# Side-chain swaps in an antibody Fv against a DUF736 protein

The target is a DUF736 domain-containing protein.

Target sequence: MANALGYVRQNDNGNFEGTLTLGQKSSITIVANDNKTEENHPDFRVYSNQNGEIGAGWNRVGKTSGKPFVSLTLAHPSLSPRKVYVNLGQVKGKENKGTFALLWNPED

Starting Fv: VH: QITLKESGPTLVKPTQTLTLTCTFSGFSVSDSYFKGSWIRQPPGKALEWLALIAGPDYKLNNPSLKSRLTVTKDTSKNQVVLTMTNMDPVDTATYYCARLAVGRYFDYWGQGTLVTVSS VL: DIQMTQSPSSLSTSVGDRVTITCRASQGIRKDVAWYQQKPGKAPKLLIYEASTLQSGVASRFSGSGSGTDFTFTISSLQPEDVATYFCQQGYDLPLTFGQGTKLEIK

Folding the sequences together gives this model.
């Protein structure tokens, strides 16, 4: 994957764990948000070992493919003054089941 | 129901320090989703973002006002506090506190408080 | 800093008319735009976020569109209670910045 910022693996509770490289390499966890209390709450919350909560995620459906995917918005002042958009792309291969690439989405 | 209310002085003399307090009701400032912000609006002019805070490691002041601003959070009183030093008549404005959503937009606002800076 | 420029500065139109307000960002900001309504003496109220998503409890006559640098806010059929000033805001880059506003009146 030419634009992969890292990789995560989905564990048994539905959370994702892995690494993100955005200037500096960090361990991250993408946690399902089971207790939404407001309509605009994200479906996932993104944490890093260095900065705490760094972003959020949403379940999306691809406009062209019609397939579900998870998108992330990373928005932490210590990482970047700009938001960084990332899509989770499933890594091909039977041995990679449950493994996702963090695909930087540069398109506006 | 989530509400925000600003409190503090309405008249300040030039060079004095302004302290404004925002009290949240119906939502805890200790909540992991919490992000607070301060915005001001001079009479008849555009809104200007001042600062944001979620916690000690997640805060930023507008660079145009950088060292004049301090934003803190008082979880015991469910409050966010803005301190602004060296006030000047050009700082006369209505000051709002607001909740900052994850997408960096303001979904709840206080009613605002007008702060007049004059001799 | 990303500048947000609104057009027009003011607009006077009739009840039932379609209202269109535009906002231009000084650089690409993807869909990272919110729109607010502010009535005299009141705080802004969020109407639209992420360019086109309607905030909960907001009337369906309000809508937004756009991506990149050019954004449009629309009231499909103006109502008397829509007299207000409308602002766009970018959330893409810090510092957060607002448009100068568009004053909407009924003639």
């Amino acid at each position: 994957m030419a634009n992969a910022l890292g990789y995560v693996r989905q564990n048994d509770n539905g959370n994702f764990e892995g690494t993100l490289t955005l200037g500096q390499k960090s361990s991250i966890t993408i946690v399902a948000n089971d207790n939404k209390t407001e309509e605009n709450h994200p479906d996932f919350r993104v944490y890093s070992n260095q900065n705490g909560e760094i972003g959020a995620g949403w379940n999306r459906v691809g406009k062209t493919s019609g397939k579900p995917f998870v998108s992330l918005t990373l928005a932490h002042p210590s990482l970047s003054p700009r938001k960084v958009y990332v899509n989770l792309g499933q890594v091909k291969g039977k041995e990679n089941k449950g493994t996702f690439a963090l695909l930087w989405n540069p398109e506006d | 129901q989530i509400t925000l209310k600003e409190s503090g002085p309405t008249l300040v003399k030039p060079t004095q320090t302004l302290t404004l307090t925002c009290t949240f009701s119906g939502f805890s400032v200790s909540d992991s989703y919490f992000k607070g912000s301060w915005i001001r609006q001079p009479p008849g002019k555009a809104l200007e973002w001042l600062a944001l805070i979620a916690g000690p490691d997640y805060k930023l002041n507008n660079p145009s006002l950088k060292s004049r601003l301090t934003v803190t959070k008082d979880t015991s009183k469910n409050q966010v506090v803005l301190t602004m030093t060296n006030m000047d008549p050009v700082d006369t404005a209505t000051y709002y506190c607001a909740r900052l959503a994850v997408g960096r937009y303001f979904d709840y606002w206080g009613q605002g408080t007008l702060v007049t800076v004059s001799s | 800093d990303i500048q947000m420029t609104q057009s027009p500065s003011s607009l006077s139109t009739s009840v039932g008319d379609r209202v269109t307000i535009t906002c231009r960002a000084s650089q690409g900001i993807r869909k990272d735009v919110a729109w607010y309504q502010q009535k005299p003496g009141k705080a802004p109220k969020l109407l639209i976020y992420e360019a086109s998503t309607l905030q909960s409890g907001v009337a369906s006559r309000f809508s937004g569109s756009g991506s990149g640098t050019d954004f449009t806010f629309t009231i499909s059929s103006l109502q008397p209670e829509d007299v207000a000033t409308y602002f766009c805001q970018q959330g893409y880059d810090l510092p957060l910045t607002f448009g100068q506003g568009t004053k909407l009146e009924i003639k």

Every structure described here, and every gain, loss or tie in binding, is computed rather than measured.

## 1. L:Gln27→Trp

L:Gln27, in CDR-L1, only grazes Arg82 of the target. (H: and L: mark the heavy and light chains, target residues have no prefix, and each chain is numbered sequentially.) The tryptophan mutant is predicted to bind less strongly than the starting design, which remains the incumbent.

The mutant yields no reliable model of the complex, so contacts cannot explain the loss.

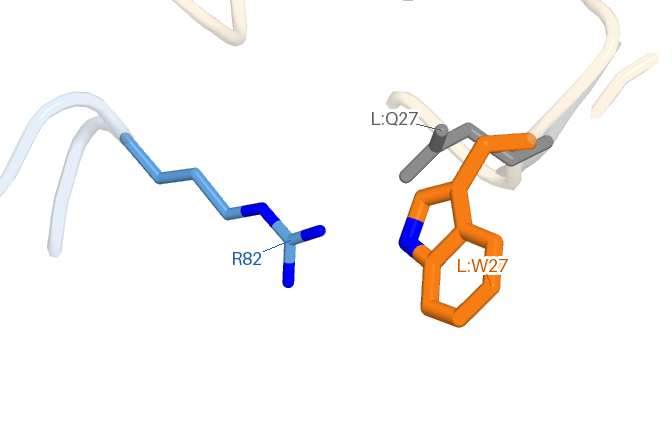
L:Gln27→Trp beside Arg82, with the old side chain in gray, the new one in orange and the target in blue. These views use one predicted model apiece and draw its polar contacts as dashes; the text goes by what most predictions agree on, which may be fewer bonds.

## 2. L:Gly91→Ser

L:Gly91, in CDR-L3, makes marginal contact with Lys83. Serine here makes for a better predicted binder, and the mutant becomes the incumbent.

The backbone of L:Ser91 hydrogen-bonds to Lys83. Serine is less flexible than glycine and may hold the loop in a shape that suits this bond.

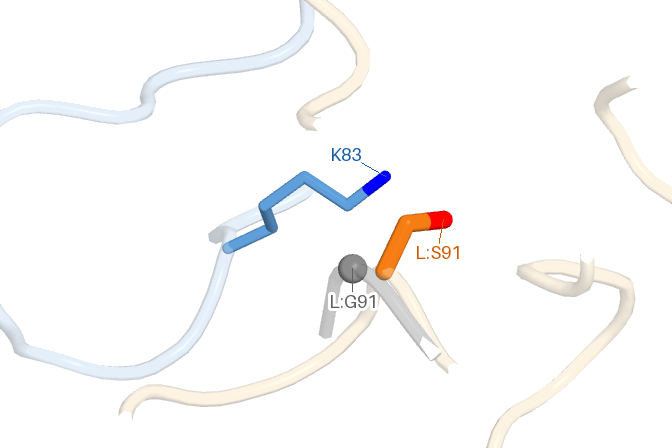
L:Gly91→Ser beside Lys83.

## 3. H:Gly103→Leu

H:Gly103, in CDR-H3, hydrogen-bonds to Lys83 through its backbone. Modeling suggests that with leucine the binder gains a great deal of affinity, and the swap is kept.

H:Leu103 preserves the bond and packs against the strand residues Ala56, Trp58 and Thr73, probably burying nonpolar surface that glycine cannot cover. The Fv also settles into a different position. H:Lys35 gains a hydrogen bond to the Glu53 backbone, H:Leu52 meets Pro77 and H:Tyr58 meets Ser78, while the bond from H:Ser32 to Arg45 is among the contacts lost.

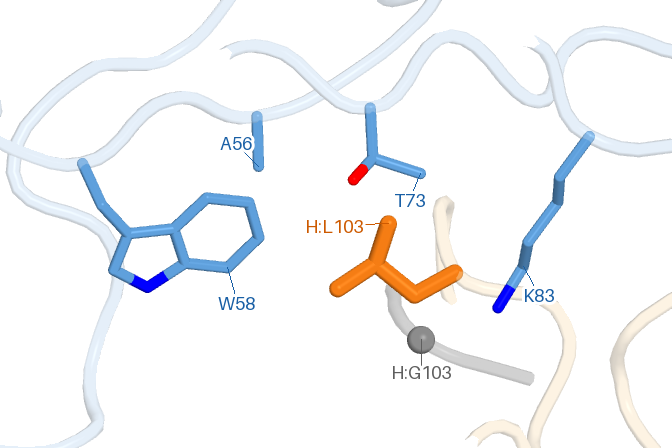
H:Gly103→Leu with Ala56, Trp58, Thr73 and Lys83.

## 4. H:Pro56→Arg

H:Pro56, in CDR-H2, rests against Asn51 in a target loop. With arginine in its place, computed binding is greatly reduced, and the incumbent stands.

H:Arg56 trades that packing for a hydrogen bond to the Gln50 backbone. A bond from a long, mobile side chain is likely poor compensation for the fit and rigidity of proline.

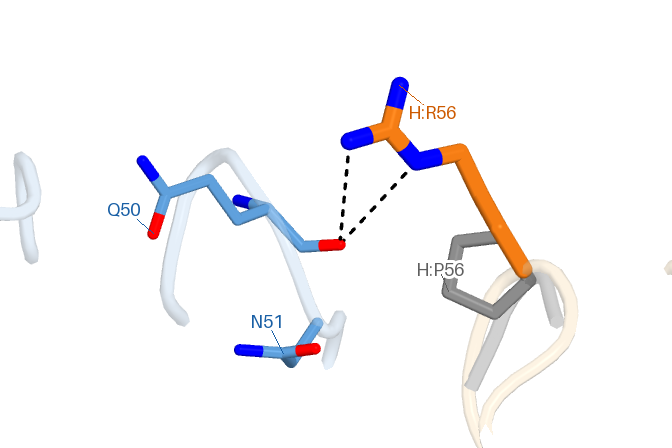
H:Pro56→Arg with Gln50 and Asn51.

## 5. H:Ser32→Asn

H:Ser32, in CDR-H1, brushes Asn51, Gly52 and Glu53. In silico, the asparagine mutant's affinity is on par with the incumbent's, so serine stays.

H:Asn32 likewise only skims Asn51 and Gly52. Neither small polar side chain appears to contribute much.

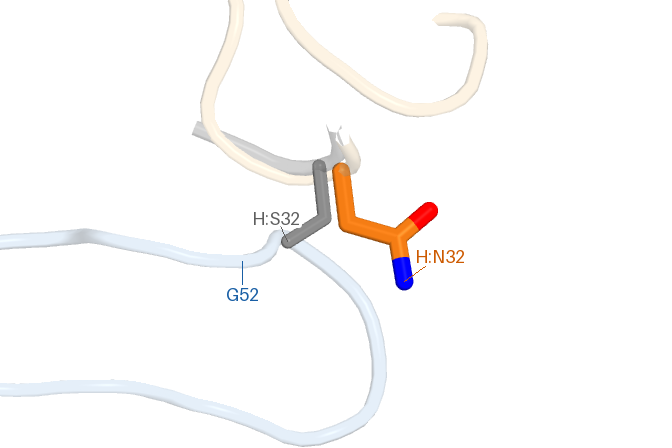
H:Ser32→Asn near Gly52.

## 6. H:Arg104→Asp

H:Arg104, in CDR-H3, hydrogen-bonds to the backbone at Ala75, Ser80 and Pro81, and lies against Ala75 and Lys83. The aspartate mutant is expected to bind far less strongly and is set aside.

H:Asp104 keeps only a faint contact with Ala75. Elsewhere, H:Lys35 switches its bond from Glu53 to Ala75, and L:Leu94 leaves Pro77. The likely cause of the loss is that arginine can reach backbone carbonyls and donate hydrogen bonds to them, whereas the short, negative aspartate cannot.

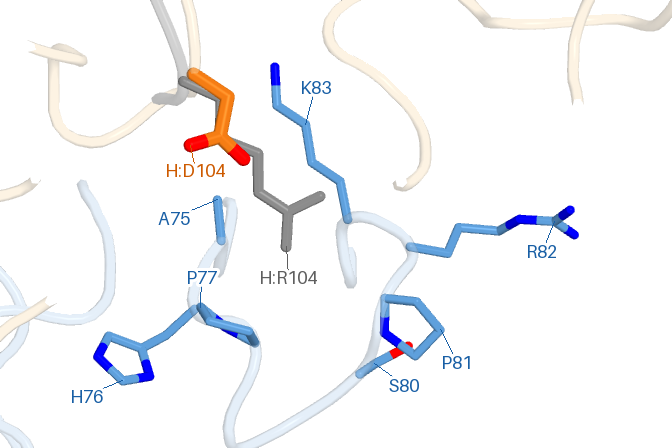
H:Arg104→Asp among target residues including Ala75, Ser80, Pro81 and Lys83.

## 7. L:Tyr49→Phe

The framework residue L:Tyr49 lies just within reach of His41. Phenylalanine makes for an essentially unchanged binder in the prediction, and tyrosine is retained.

L:Phe49 packs more fully against His41, but neither that contact nor the missing hydroxyl seems to matter much.

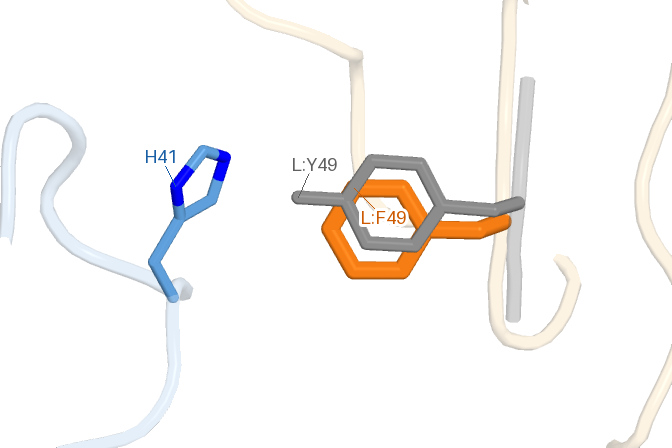
L:Tyr49→Phe beside His41.

## 8. H:Tyr58→Leu

H:Tyr58, in CDR-H2, covers His76 and the helical residues Pro77 and Ser78. Modeling suggests that with leucine the binder roughly retains its affinity, and the incumbent is unchanged.

H:Leu58 still meets Pro77 and Ser78 but not His76, and L:Leu94 loses touch with Pro77. An aliphatic side chain apparently serves this patch about as well as a ring.

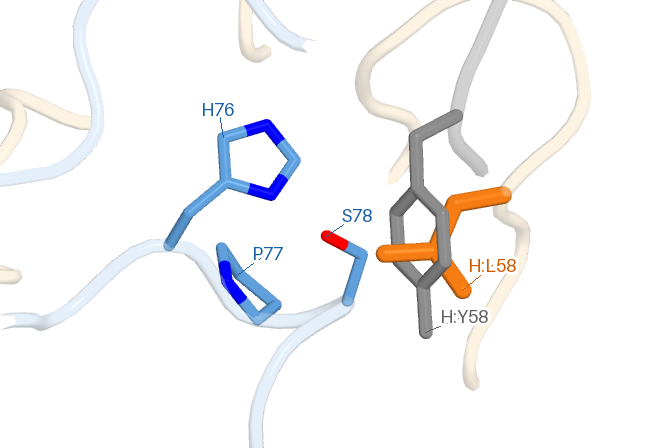
H:Tyr58→Leu with His76, Pro77 and Ser78.

## 9. L:Arg30→Val

L:Arg30, in CDR-L1, lies along Tyr85, Glu107 and Asp108 and hydrogen-bonds to the Asn105 backbone. With valine substituted, predicted binding is reduced, so arginine stays.

L:Val30 touches only Tyr85, and H:Arg104 no longer packs against Lys83. Valine presumably lacks the length and positive charge that suit the target's acidic C-terminal end.

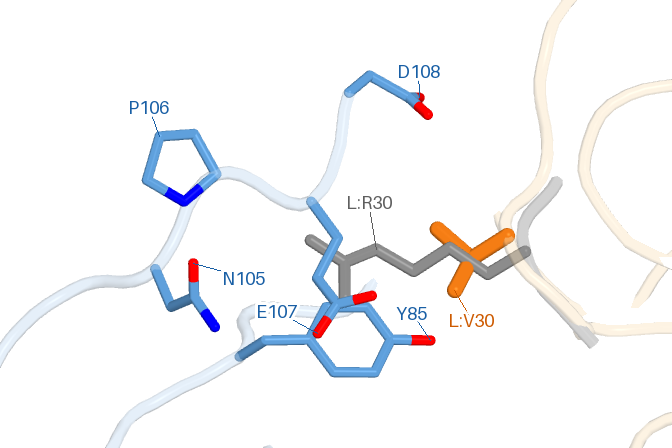
L:Arg30→Val with Tyr85 and the stretch from Asn105 to Asp108.

## 10. H:Tyr33→Ser

In the incumbent, H:Tyr33 of CDR-H1 makes only glancing contact with Arg45 and Glu53. The serine mutant's computed affinity improves on the incumbent's, and the swap is carried forward.

H:Ser33 packs against Glu53 and hydrogen-bonds to it and to Arg45. In addition, the backbones of H:Ser32 and Glu53 pair up, and L:Gln27 bonds to Arg82. A smaller side chain may let the loop sit closer to the target.

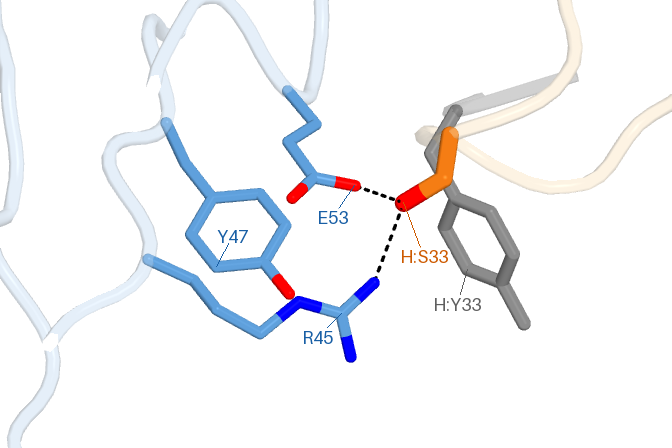
H:Tyr33→Ser with Arg45, Tyr47 and Glu53.

## 11. H:Val102→Ile + L:Tyr92→Arg

H:Val102, in CDR-H3, rests on Glu53, Ile54 and Gly55. L:Tyr92, in CDR-L3, packs against Arg82 and Tyr85 and shares a backbone-to-backbone hydrogen bond with Lys83. The double mutant is predicted to bind about as strongly as the incumbent, and neither swap is kept.

H:Ile102 adds contact with Ala75. L:Arg92 keeps the backbone bond and forms a salt bridge with Asp108, but gives up Tyr85 and brings a like charge close to Arg82. Hydrogen bonds from L:Ser91 to Lys83 and from L:Asp93 to the Arg82 backbone disappear. Gains and losses may cancel, though the two swaps cannot be judged separately.

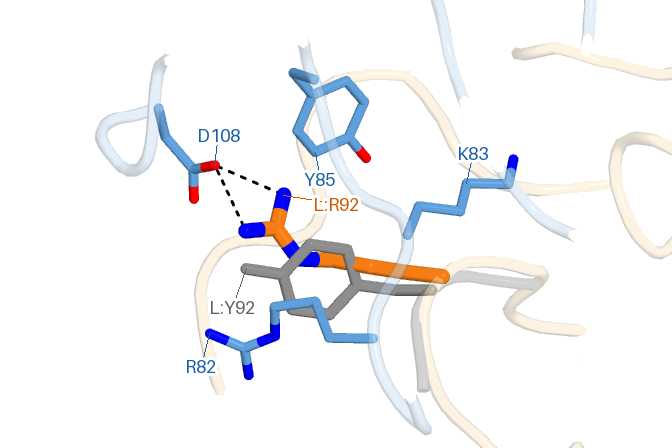
L:Tyr92→Arg with Arg82, Lys83, Tyr85 and Asp108.

## 12. H:Ser33→Thr

H:Ser33 hydrogen-bonds to Arg45 and Glu53 and packs against the latter. Threonine makes for a binder of about the same modeled strength, so serine remains.

H:Thr33 keeps the packing without the hydrogen bonds. This suggests that serine's advantage over tyrosine owes more to small size and fit against Glu53 than to those bonds.

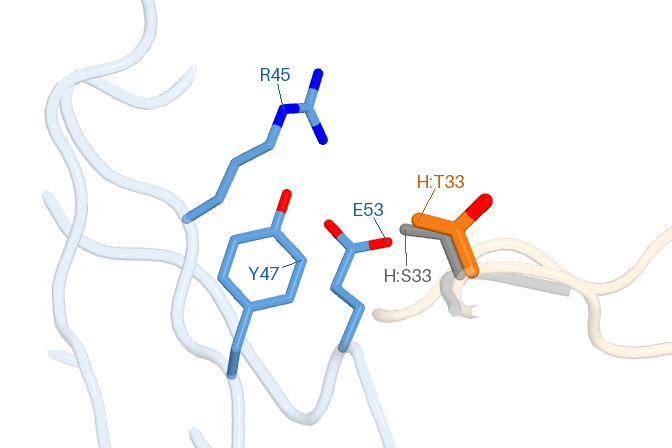
H:Ser33→Thr with Arg45, Tyr47 and Glu53.

## 13. L:Ile29→Phe + L:Leu94→Phe

L:Ile29, in CDR-L1, has no persistent contact with the target. L:Leu94, in CDR-L3, lies against Pro77 and Pro81, and its backbone hydrogen-bonds to that of Pro81. Modeling suggests that with both swaps the binder gains affinity, making this mutant the incumbent.

L:Phe94 keeps the same partners, and L:Phe29 still has no lasting one. L:Tyr92 now packs against Lys83. H:Ser33 exchanges its earlier hydrogen bonds for one to the Glu53 backbone, which H:Ser32 releases. Aromatic rings stack well on prolines, which could explain the gain, but L:Phe29 might act indirectly, and neither swap is tested alone.

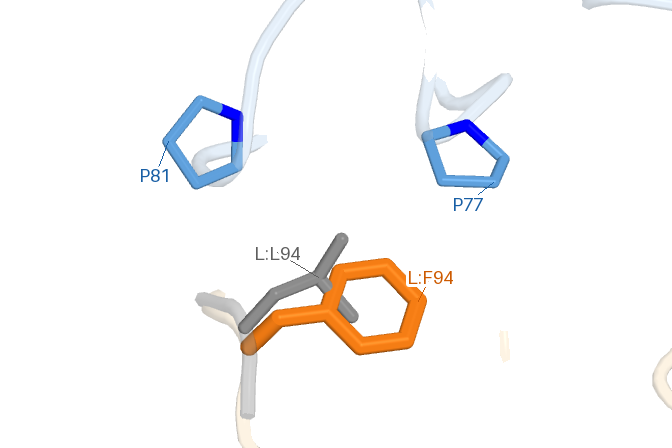
L:Leu94→Phe with Pro77 and Pro81.

## 14. L:Phe94→Pro

L:Phe94 contacts Pro77 and Pro81 and holds the backbone bond to Pro81. With proline at this position, binding is expected to be sharply reduced, and phenylalanine stays.

L:Pro94 scarcely reaches Pro81. H:Leu52 parts from Pro77 and H:Arg104 loses its bond to Ala75, while H:Ser32 and H:Ser33 revert to their earlier bonds. Unlike leucine or phenylalanine, proline has no amide hydrogen to donate and little reach, so it probably fails in both bonding and packing.

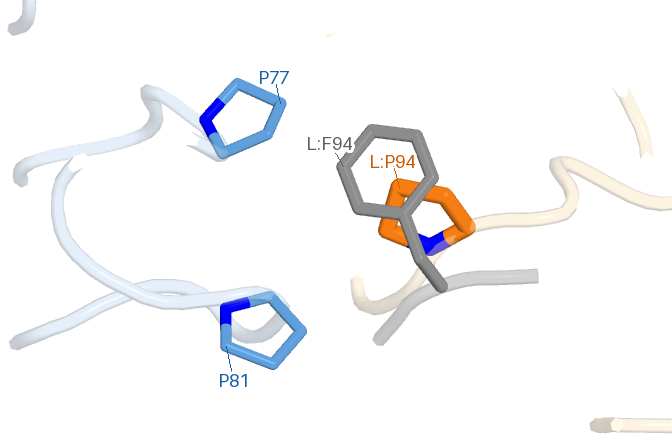
L:Phe94→Pro with Pro77 and Pro81.

## 15. L:Asp32→Leu

L:Asp32, in CDR-L1, sits against Lys83, forms a salt bridge with it and hydrogen-bonds to Tyr85. In silico, the leucine mutant's affinity falls far below the incumbent's, and aspartate is retained.

The mutant cannot be placed on the target with confidence, so its contacts are unknown. Leucine can make neither polar interaction, and plausibly deprives Lys83 of a needed countercharge.

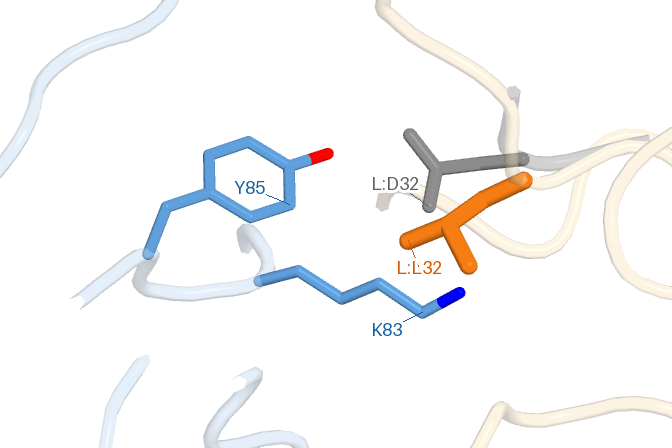
L:Asp32→Leu, laid onto the incumbent's pose, with Lys83 and Tyr85.

## The resulting design

The best design overall carries H:Tyr33→Ser + H:Gly103→Leu + L:Ile29→Phe + L:Gly91→Ser + L:Leu94→Phe. It is predicted to bind far better than the starting Fv, and its interface is modeled with confidence.

Final Fv: VH: QITLKESGPTLVKPTQTLTLTCTFSGFSVSDSSFKGSWIRQPPGKALEWLALIAGPDYKLNNPSLKSRLTVTKDTSKNQVVLTMTNMDPVDTATYYCARLAVLRYFDYWGQGTLVTVSS VL: DIQMTQSPSSLSTSVGDRVTITCRASQGFRKDVAWYQQKPGKAPKLLIYEASTLQSGVASRFSGSGSGTDFTFTISSLQPEDVATYFCQQSYDFPLTFGQGTKLEIK

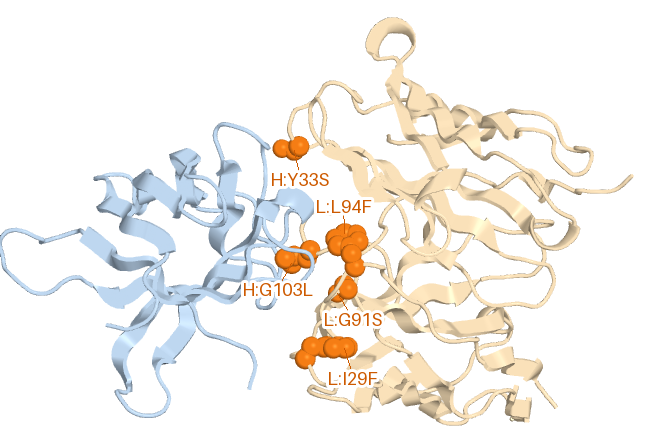
The whole final complex, with the target in pale blue, the binder in pale orange and the side chains that differ from the start as orange spheres.

## What the target wants from a binder

The predictions favor an interface centered on Lys83. L:Asp32 and L:Glu50 pair with its charge, while H:Leu103, L:Ser91 and L:Tyr92 hydrogen-bond to it through their backbones. Arginine is favored at H:104, where it bonds to the backbone at Ala75, Ser80 and Pro81, and at L:30, where it reaches Tyr85 and Asn105.

Around this polar center, the models favor nonpolar packing: leucine at H:103 against Ala56, Trp58 and Thr73, and a bulky hydrophobic residue with a free backbone NH at L:94 against Pro77 and Pro81. Phenylalanine's edge over leucine there is seen only together with L:Phe29. A small residue suits H:33, and serine is preferred to glycine at L:91. The swaps tried at H:32, H:58 and L:49 make little difference.

The largest predicted losses mark what to avoid: an acid at H:104, a hydrophobic replacement for L:Asp32, proline at L:94, and arginine in place of H:Pro56.